# An antibody against a Calx-beta domain-containing protein

Our antibody Fv covers a patch of strands and loops, where hydrophobic side chains mingle with aspartates and arginines. This surface belongs to a Calx-beta domain-containing protein from a marine sediment metagenome.

Target: MSQTSTEGREVRDVASVPMGLKVAKYTINGGKTRNGDNLFLSDTTVILDGPPLIAGDLILNVVTDCEEVFGDADSGDNTTLNIRFNDGSTQTDIVAATSIGGAPYSTVSRVLSIQDFATAGDWLKLTLPTRVEVVVGNDQNIDDGLMHVYVFYVSPKG

Starting antibody: VH: QVQLQQSGAELVRAGSSVKMSCKASGYTFTNYYINWVKQRPGQGLEWIGYIFPYSGRTSYNEKFKGKTTLTVDRSSSTAYMQLRSLTSEDAAVYFCARDLELYTDNRYIVFGSWGQGTTLTVSS VL: DIQMTQTTSSLSASLGDRVTISCRASQDIDYLLNWYQQKPDGTVKLLIYYTNFRDSGVPSRFSGSGSGTDYSLTISNLEHEDIATYFCQQSYDYPLTFGGGTKLEIK

Backbone model:
Amino acid sequence: MSQTSTEGREVRDVASVPMGLKVAKYTINGGKTRNGDNLFLSDTTVILDGPPLIAGDLILNVVTDCEEVFGDADSGDNTTLNIRFNDGSTQTDIVAATSIGGAPYSTVSRVLSIQDFATAGDWLKLTLPTRVEVVVGNDQNIDDGLMHVYVFYVSPKG
Amino acid sequence: QVQLQQSGAELVRAGSSVKMSCKASGYTFTNYYINWVKQRPGQGLEWIGYIFPYSGRTSYNEKFKGKTTLTVDRSSSTAYMQLRSLTSEDAAVYFCARDLELYTDNRYIVFGSWGQGTTLTVSS
Amino acid sequence: DIQMTQTTSSLSASLGDRVTISCRASQDIDYLLNWYQQKPDGTVKLLIYYTNFRDSGVPSRFSGSGSGTDYSLTISNLEHEDIATYFCQQSYDYPLTFGGGTKLEIK
Repeated sequence: MSQTSTEGREVRDVASVPMGLKVAKYTINGGKTRNGDNLFLSDTTVILDGPPLIAGDLILNVVTDCEEVFGDADSGDNTTLNIRFNDGSTQTDIVAATSIGGAPYSTVSRVLSIQDFATAGDWLKLTLPTRVEVVVGNDQNIDDGLMHVYVFYVSPKG
Repeated sequence: QVQLQQSGAELVRAGSSVKMSCKASGYTFTNYYINWVKQRPGQGLEWIGYIFPYSGRTSYNEKFKGKTTLTVDRSSSTAYMQLRSLTSEDAAVYFCARDLELYTDNRYIVFGSWGQGTTLTVSS
Repeated sequence: DIQMTQTTSSLSASLGDRVTISCRASQDIDYLLNWYQQKPDGTVKLLIYYTNFRDSGVPSRFSGSGSGTDYSLTISNLEHEDIATYFCQQSYDYPLTFGGGTKLEIK
């Protein structure tokens, strides 16, 4: 019934079960930008490129996959990163503002971050188009690191 | 609150150069792109290019390469655009604009805040 | 370059009317379409971004829609302050390009 969840992982081309489990991938590339600019500067909010999340989508789980340890411009690694959903009205943390000197940024690791929506009696159901964004704390610029954020969701509209 | 204050109108002789300014306030100047837009009467709007003030890196619309130079002064939070070898086709209103928000894929550009514009008149 | 076309260059309407301003792209721009308002004094402000999101402070009588190559801005219940020129702009690919503008006048 509710505890069996080893379904397929394909984003598309699914002869899968109804509604289709989907995975959206977002990337935080600290100090490395697509056009040669570092956007992850102190006191900056950066929206991550990735699949659109739309009203009606039901967020089941989020996984962070740190492939390269994060660093900032000085020693200390005290700069925070907050990874969150933002629909323009409400922000919902994926990773609360947390120093890059600690988990999940400080070691090469895959962290399964299952949001426990069961206590509220609901999964995170999106009511508006929603972005995944990073808020860089007001400390130093981020100058190294690589993390992927995998959002597992069901979309009633496809 | 984001504000972009542009320099005053310019009347400049054909063949010469002009440099106009865009002073930013209400946000961390180095962290957001500054775009420049040209508006000729009856021709609508043309994107000129952008500068990233943190690094000084620029990207230009091909039509304006060789015509324009974008620079910044980080200490005064001011962006500059220089136009050279002026002709009557350069007479226009020029705007600076800051992105509404930053995307890691910078194709998602929205001009969230605009300066008031600088009118350039070119005399023969 | 992606060409943006606003075929109606000028539009007259009465207070309280609903008007629709069209914008067509020369290729699919995947909802990456913004709308700007330029008042008669020359000032420009953002109205709508990514097809249908209103910027902060923009009245709800402004709305956007569209997909693929065809996009529109709808202004309901026209007010005198809506006298302006409206431009669409695509952000799908560089160079960023604008429509030619639609000037709205109130009778």

Every structure and change in binding here comes from computation, with nothing measured. Numbering is sequential along each chain. Antibody residues carry a chain name; the others are the target's.

## Heavy-chain F52A, E101Y and L102D

In CDR-H2, heavy-chain Phe52 rests against Asp37, Leu39 and Leu41. In CDR-H3, heavy-chain Glu101 touches Ile47 and salt-bridges Arg131, while heavy-chain Leu102 pairs backbones with Ile47.

This mutant's engagement with the target likely fades sharply. No reliable pose emerges, so we cannot assign a cause, and the start remains our working design.

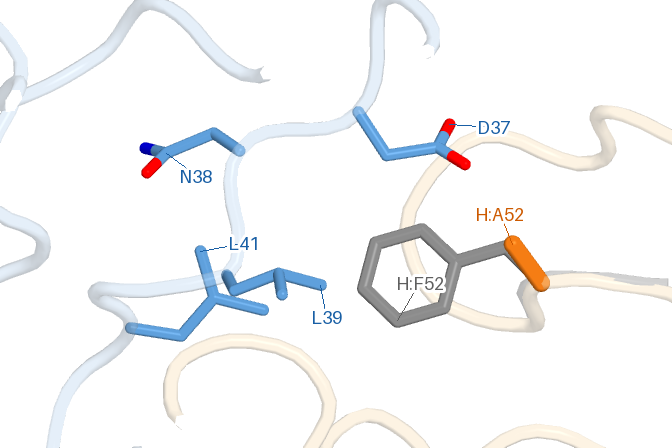
Heavy-chain F52A overlaid on the earlier pose, old side chain gray and new orange, with target Asp37, Asn38, Leu39 and Leu41 blue. Throughout, dashed lines are the polar contacts of just the one model drawn; the text counts only contacts that most of the models share.

## Heavy-chain F52Y

Now heavy-chain Phe52, on Asp37, Leu39 and Leu41, changes alone.

Introducing F52Y increases predicted affinity. The ring covers Asp37, Asn38 and Leu39, and a hydrogen bond forms to Asn38's backbone, suggesting that the added hydroxyl suits this loop. This becomes the working design.

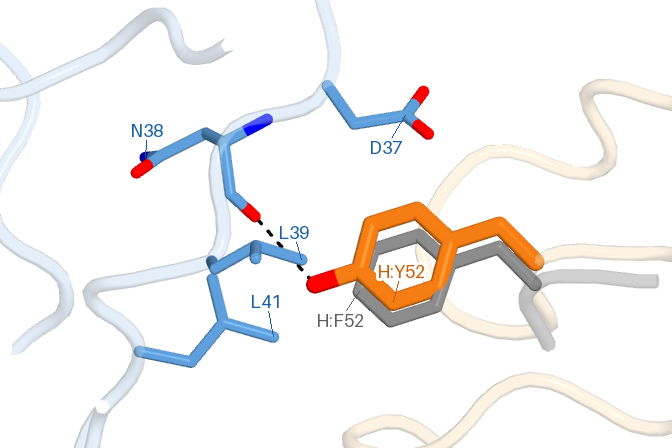
Heavy-chain F52Y beside Asp37, Asn38, Leu39 and Leu41.

## Heavy-chain N31S, L102Y and D105E

In CDR-H1, heavy-chain Asn31 touches Leu41 and hydrogen-bonds to Ser42 and Thr44. Heavy-chain Leu102 meets Val46 and Ile47, and heavy-chain Asp105 salt-bridges Arg34 beside Asp49.

Under these substitutions, predicted affinity moves far downward. Without a dependable pose, contacts cannot tell us why.

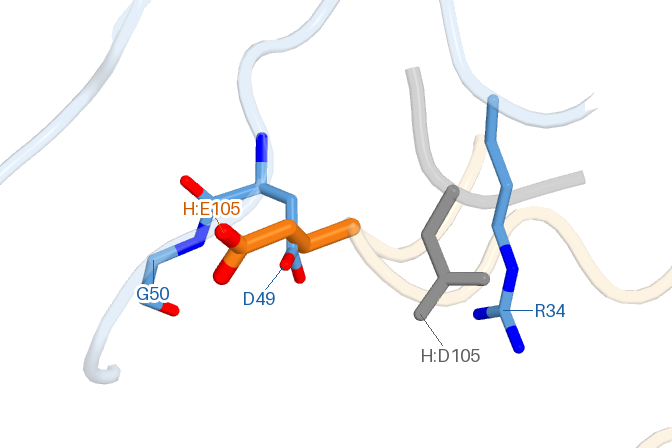
Heavy-chain D105E overlaid on the earlier pose, near Arg34 and Asp49.

## Heavy-chain T104S and N106G

Heavy-chain Thr104 lies against Leu48 and hydrogen-bonds to the backbones of Ile47 and Asp49. Heavy-chain Asn106 only grazes the loop around Asn35.

Engagement likely fades. Yet serine keeps those contacts, and glycine's backbone bonds to Asn35. Perhaps the missing methyl or a floppier loop is costly; we cannot separate them.

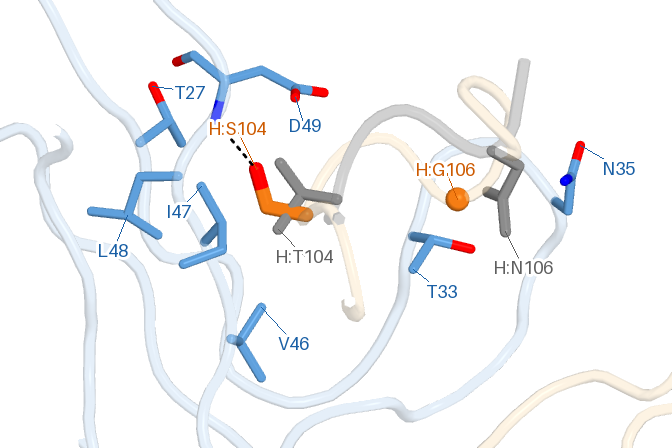
Heavy-chain T104S and N106G with Asn35, Ile47, Leu48 and Asp49.

## Heavy-chain S55G, L102Y and Y108K

Heavy-chain Ser55 brushes Asp37, heavy-chain Leu102 holds Val46 and Ile47, and heavy-chain Tyr108 has no lasting partner.

Introducing these three greatly decreases predicted affinity. The pose is uncertain, though every steep loss so far replaces that leucine.

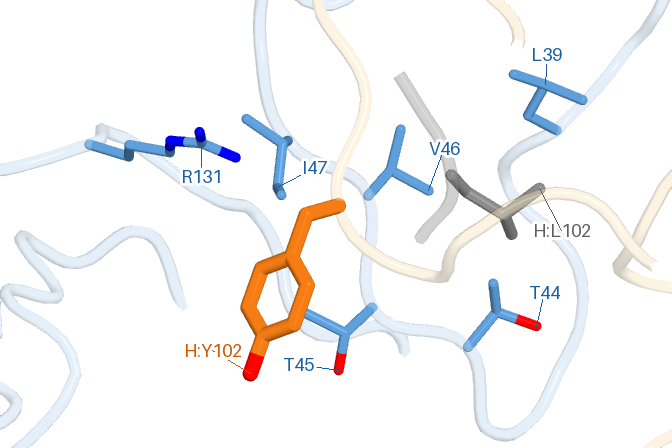
Heavy-chain L102Y overlaid on the earlier pose, near Leu39, Val46 and Ile47.

## Heavy-chain Y103D, light-chain D30E and N52H

Heavy-chain Tyr103 touches Ile47 and hydrogen-bonds to Arg131. Light-chain Asp30 in CDR-L1 and light-chain Asn52 in CDR-L2 make no consistent contact.

Under these substitutions, predicted affinity moves upward, and we carry all three forward. The new aspartate salt-bridges Arg34, despite approaching negative Asp49, and the glutamate skims Pro52. The histidine settles on Leu128 and Pro129, bonding to the proline's backbone. Either chain could supply the gain.

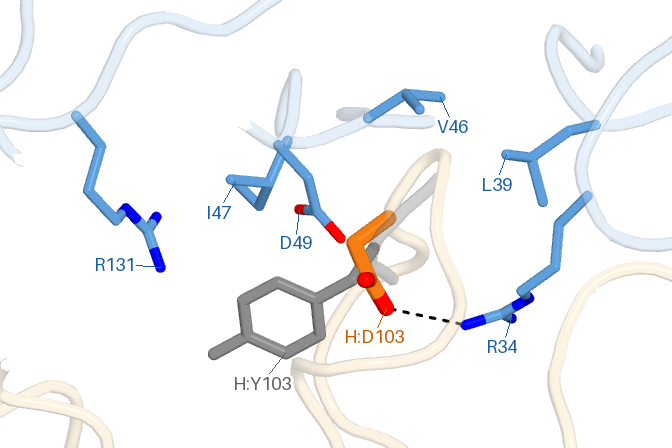
Heavy-chain Y103D among Arg34, Ile47, Asp49 and Arg131.

## Heavy-chain R107G

Heavy-chain Arg107, in CDR-H3, scarcely reaches Asp49.

The R107G mutant's engagement likely fades. Glycine makes no lasting contact, but so faint a lost contact explains little. Arginine may offset nearby negative charges or restrain the loop.

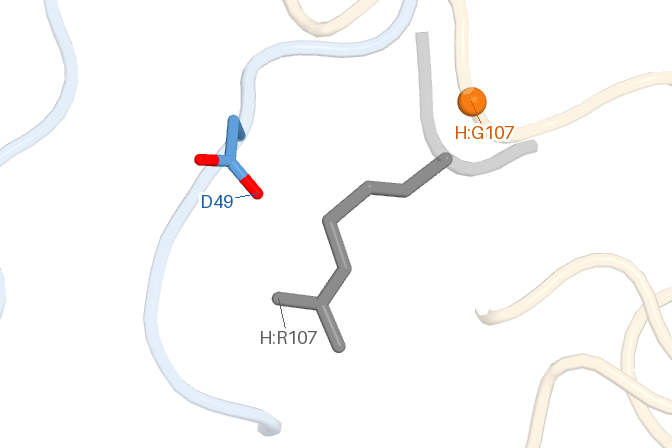
Heavy-chain R107G near Asp49.

## Heavy-chain Y33W and L102W

Heavy-chain Tyr33, in CDR-H1, leans on and hydrogen-bonds to Arg34. Heavy-chain Leu102 nestles against Leu39 and Val46 while pairing with Ile47.

Introducing both tryptophans decreases predicted affinity steeply. The antibody shifts, and neither ring holds onto the target, suggesting too much bulk at one or both positions.

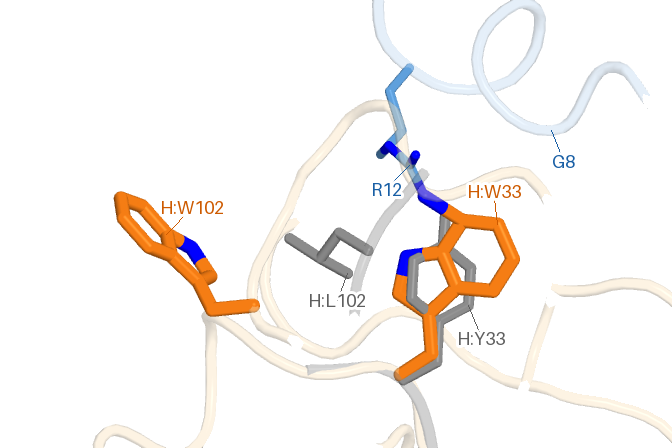
Heavy-chain Y33W and L102W with Gly8 and Arg12, the old antibody overlaid on the new pose.

## Heavy-chain Y108R

Heavy-chain Tyr108, in CDR-H3, just brushes Arg131.

Under Y108R, predicted affinity moves downward, although arginine reaches Ile47 and salt-bridges Asp49. Heavy-chain Asp103 and heavy-chain Asp105 lose contacts with Asp49, so the bridge may come at its neighbors' expense.

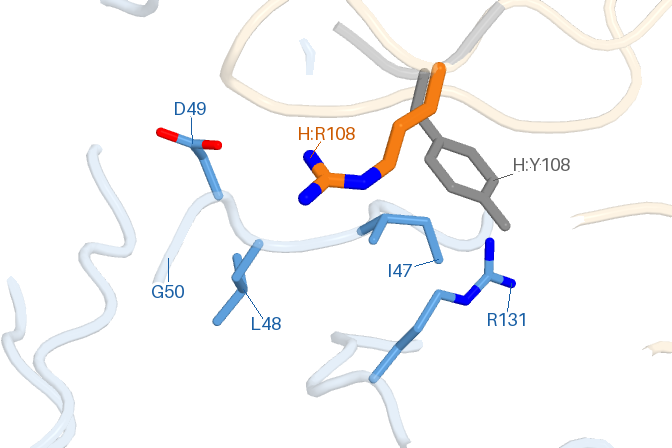
Heavy-chain Y108R with Ile47, Asp49 and Arg131.

## Heavy-chain D103Y and light-chain H52D

Heavy-chain Asp103 salt-bridges Arg34 and touches Ile47 and Asp49. Light-chain His52 sits on Leu128 and Pro129.

This mutant's engagement likely weakens. In a shifted pose, the tyrosine touches only Ile47, while the new aspartate finds Ser5, Thr6 and Arg9. These partners apparently cannot replace those lost.

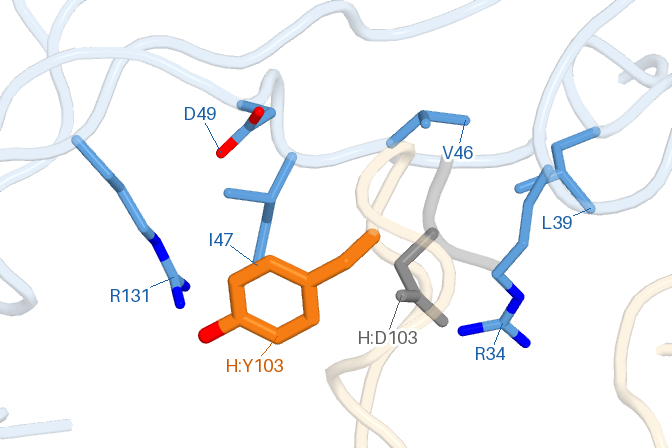
Heavy-chain D103Y among Arg34, Ile47, Asp49 and Arg131.

## Heavy-chain L102M and light-chain H52N

Heavy-chain Leu102 contacts Leu39, Val46 and Ile47; light-chain His52 contacts Leu128 and Pro129.

Introducing this pair greatly decreases predicted affinity. Methionine keeps only the backbone bond to Ile47, and asparagine hardly reaches the histidine's partners. Poorer packing at either site could be responsible.

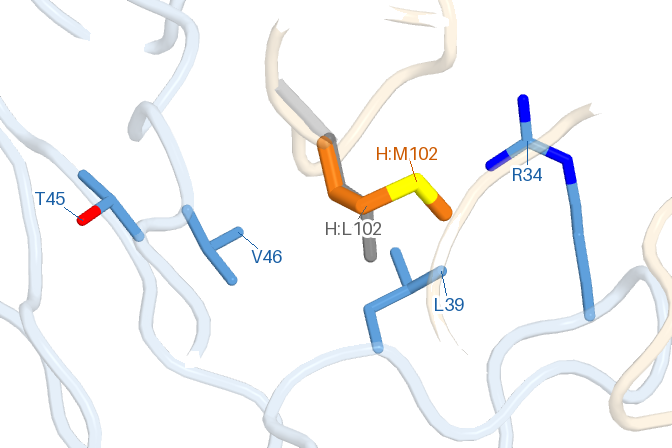
Heavy-chain L102M beside Arg34, Leu39, Thr45 and Val46.

## Light-chain H52V

Here light-chain His52, which covers Leu128 and Pro129 and bonds to the latter's backbone, changes alone.

Under H52V, predicted affinity moves far downward. Valine touches only Pro129, the pose shifts, and heavy-chain Glu101 loses its bridge to Arg131. Considering asparagine and aspartate too, we can infer that this site rewards a ring that both packs and hydrogen-bonds.

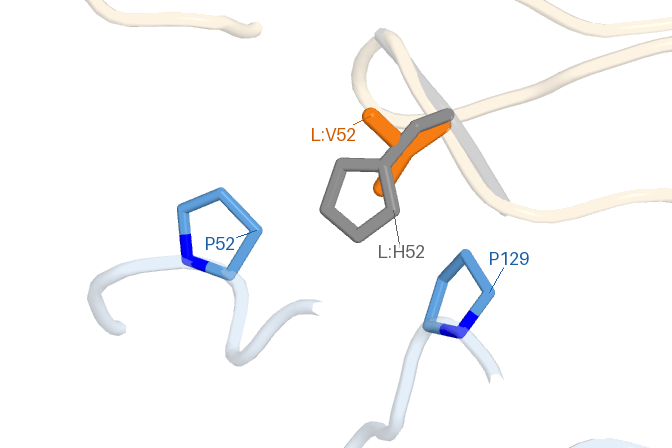
Light-chain H52V with Pro52 and Pro129, the old antibody overlaid on the new pose.

## Heavy-chain D105G and V110T

Heavy-chain Asp105 bonds through its backbone to Asp49, holding like charges close. Heavy-chain Val110, also in CDR-H3, has no regular target partner.

Engagement likely intensifies, and both substitutions join the working design. Glycine merely grazes Asp49, threonine stays out of contact, heavy-chain Asp103 leaves Asp49, and heavy-chain Leu102 gains Leu41 and Thr44. Reduced repulsion is plausible, though neither substitution is tested alone.

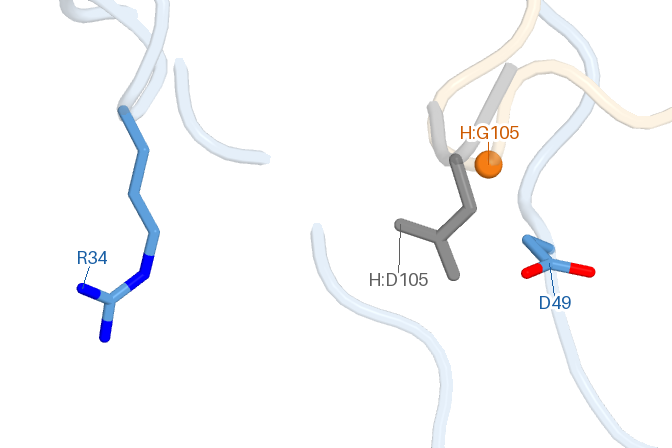
Heavy-chain D105G near Arg34 and Asp49.

## Heavy-chain Y54R and R107P

Heavy-chain Tyr54, in CDR-H2, lies on Asn38 and Leu41 and hydrogen-bonds to the former. Heavy-chain Arg107 now salt-bridges Asp49.

Introducing these two decreases predicted affinity. The new arginine retains only Leu41, and proline finds no stable partner. Losing either polar interaction could explain the decline.

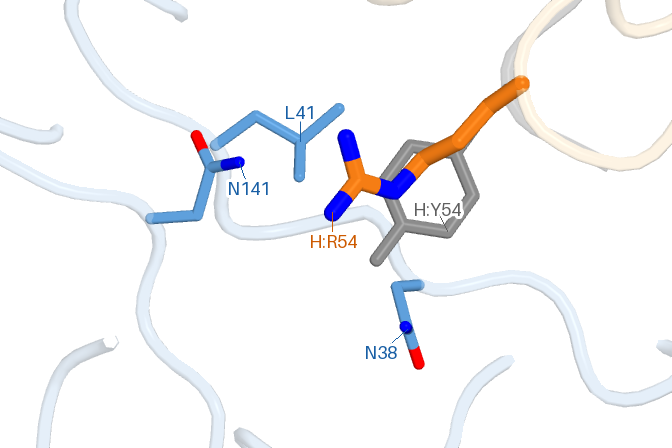
Heavy-chain Y54R with Asn38, Leu41 and Asn141.

## What this target wants

Our best design combines heavy-chain F52Y, Y103D, D105G and V110T with light-chain D30E and N52H. It is predicted to bind far better than the start.

Final antibody: VH: QVQLQQSGAELVRAGSSVKMSCKASGYTFTNYYINWVKQRPGQGLEWIGYIYPYSGRTSYNEKFKGKTTLTVDRSSSTAYMQLRSLTSEDAAVYFCARDLELDTGNRYITFGSWGQGTTLTVSS VL: DIQMTQTTSSLSASLGDRVTISCRASQDIEYLLNWYQQKPDGTVKLLIYYTHFRDSGVPSRFSGSGSGTDYSLTISNLEHEDIATYFCQQSYDYPLTFGGGTKLEIK

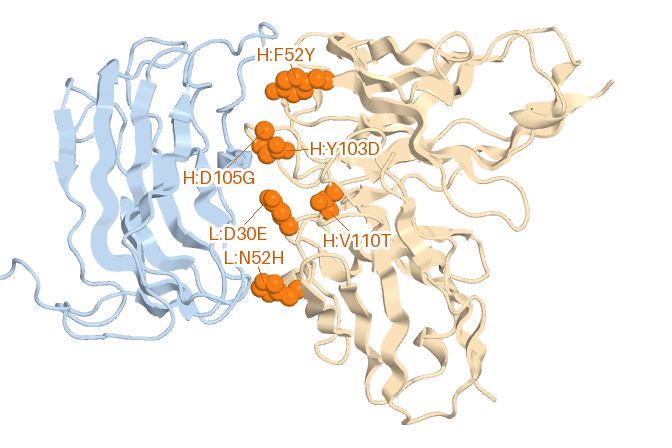
The final complex, target pale blue and antibody pale orange, with side chains changed from the start as orange spheres.

The predictions favor a CDR-H3 that pairs backbones with the strand around Ile47, with leucine at heavy-chain 102 and, tentatively, threonine at heavy-chain 104. Every mutant replacing that leucine fares far worse, although none replaces it alone. On the flanks, they favor rings that also hydrogen-bond to target backbone: heavy-chain Tyr52 at Asn38 and light-chain His52 at Pro129, each supported by a single substitution.

Charge needs careful placement. The models favor keeping heavy-chain Glu101 near Arg131 and heavy-chain Arg107 near Asp49; aspartate at heavy-chain 103 and glycine at heavy-chain 105 have support only in combinations. They argue against an acid at heavy-chain 105, a positive charge at heavy-chain 108, and a bulky aromatic at heavy-chain 102.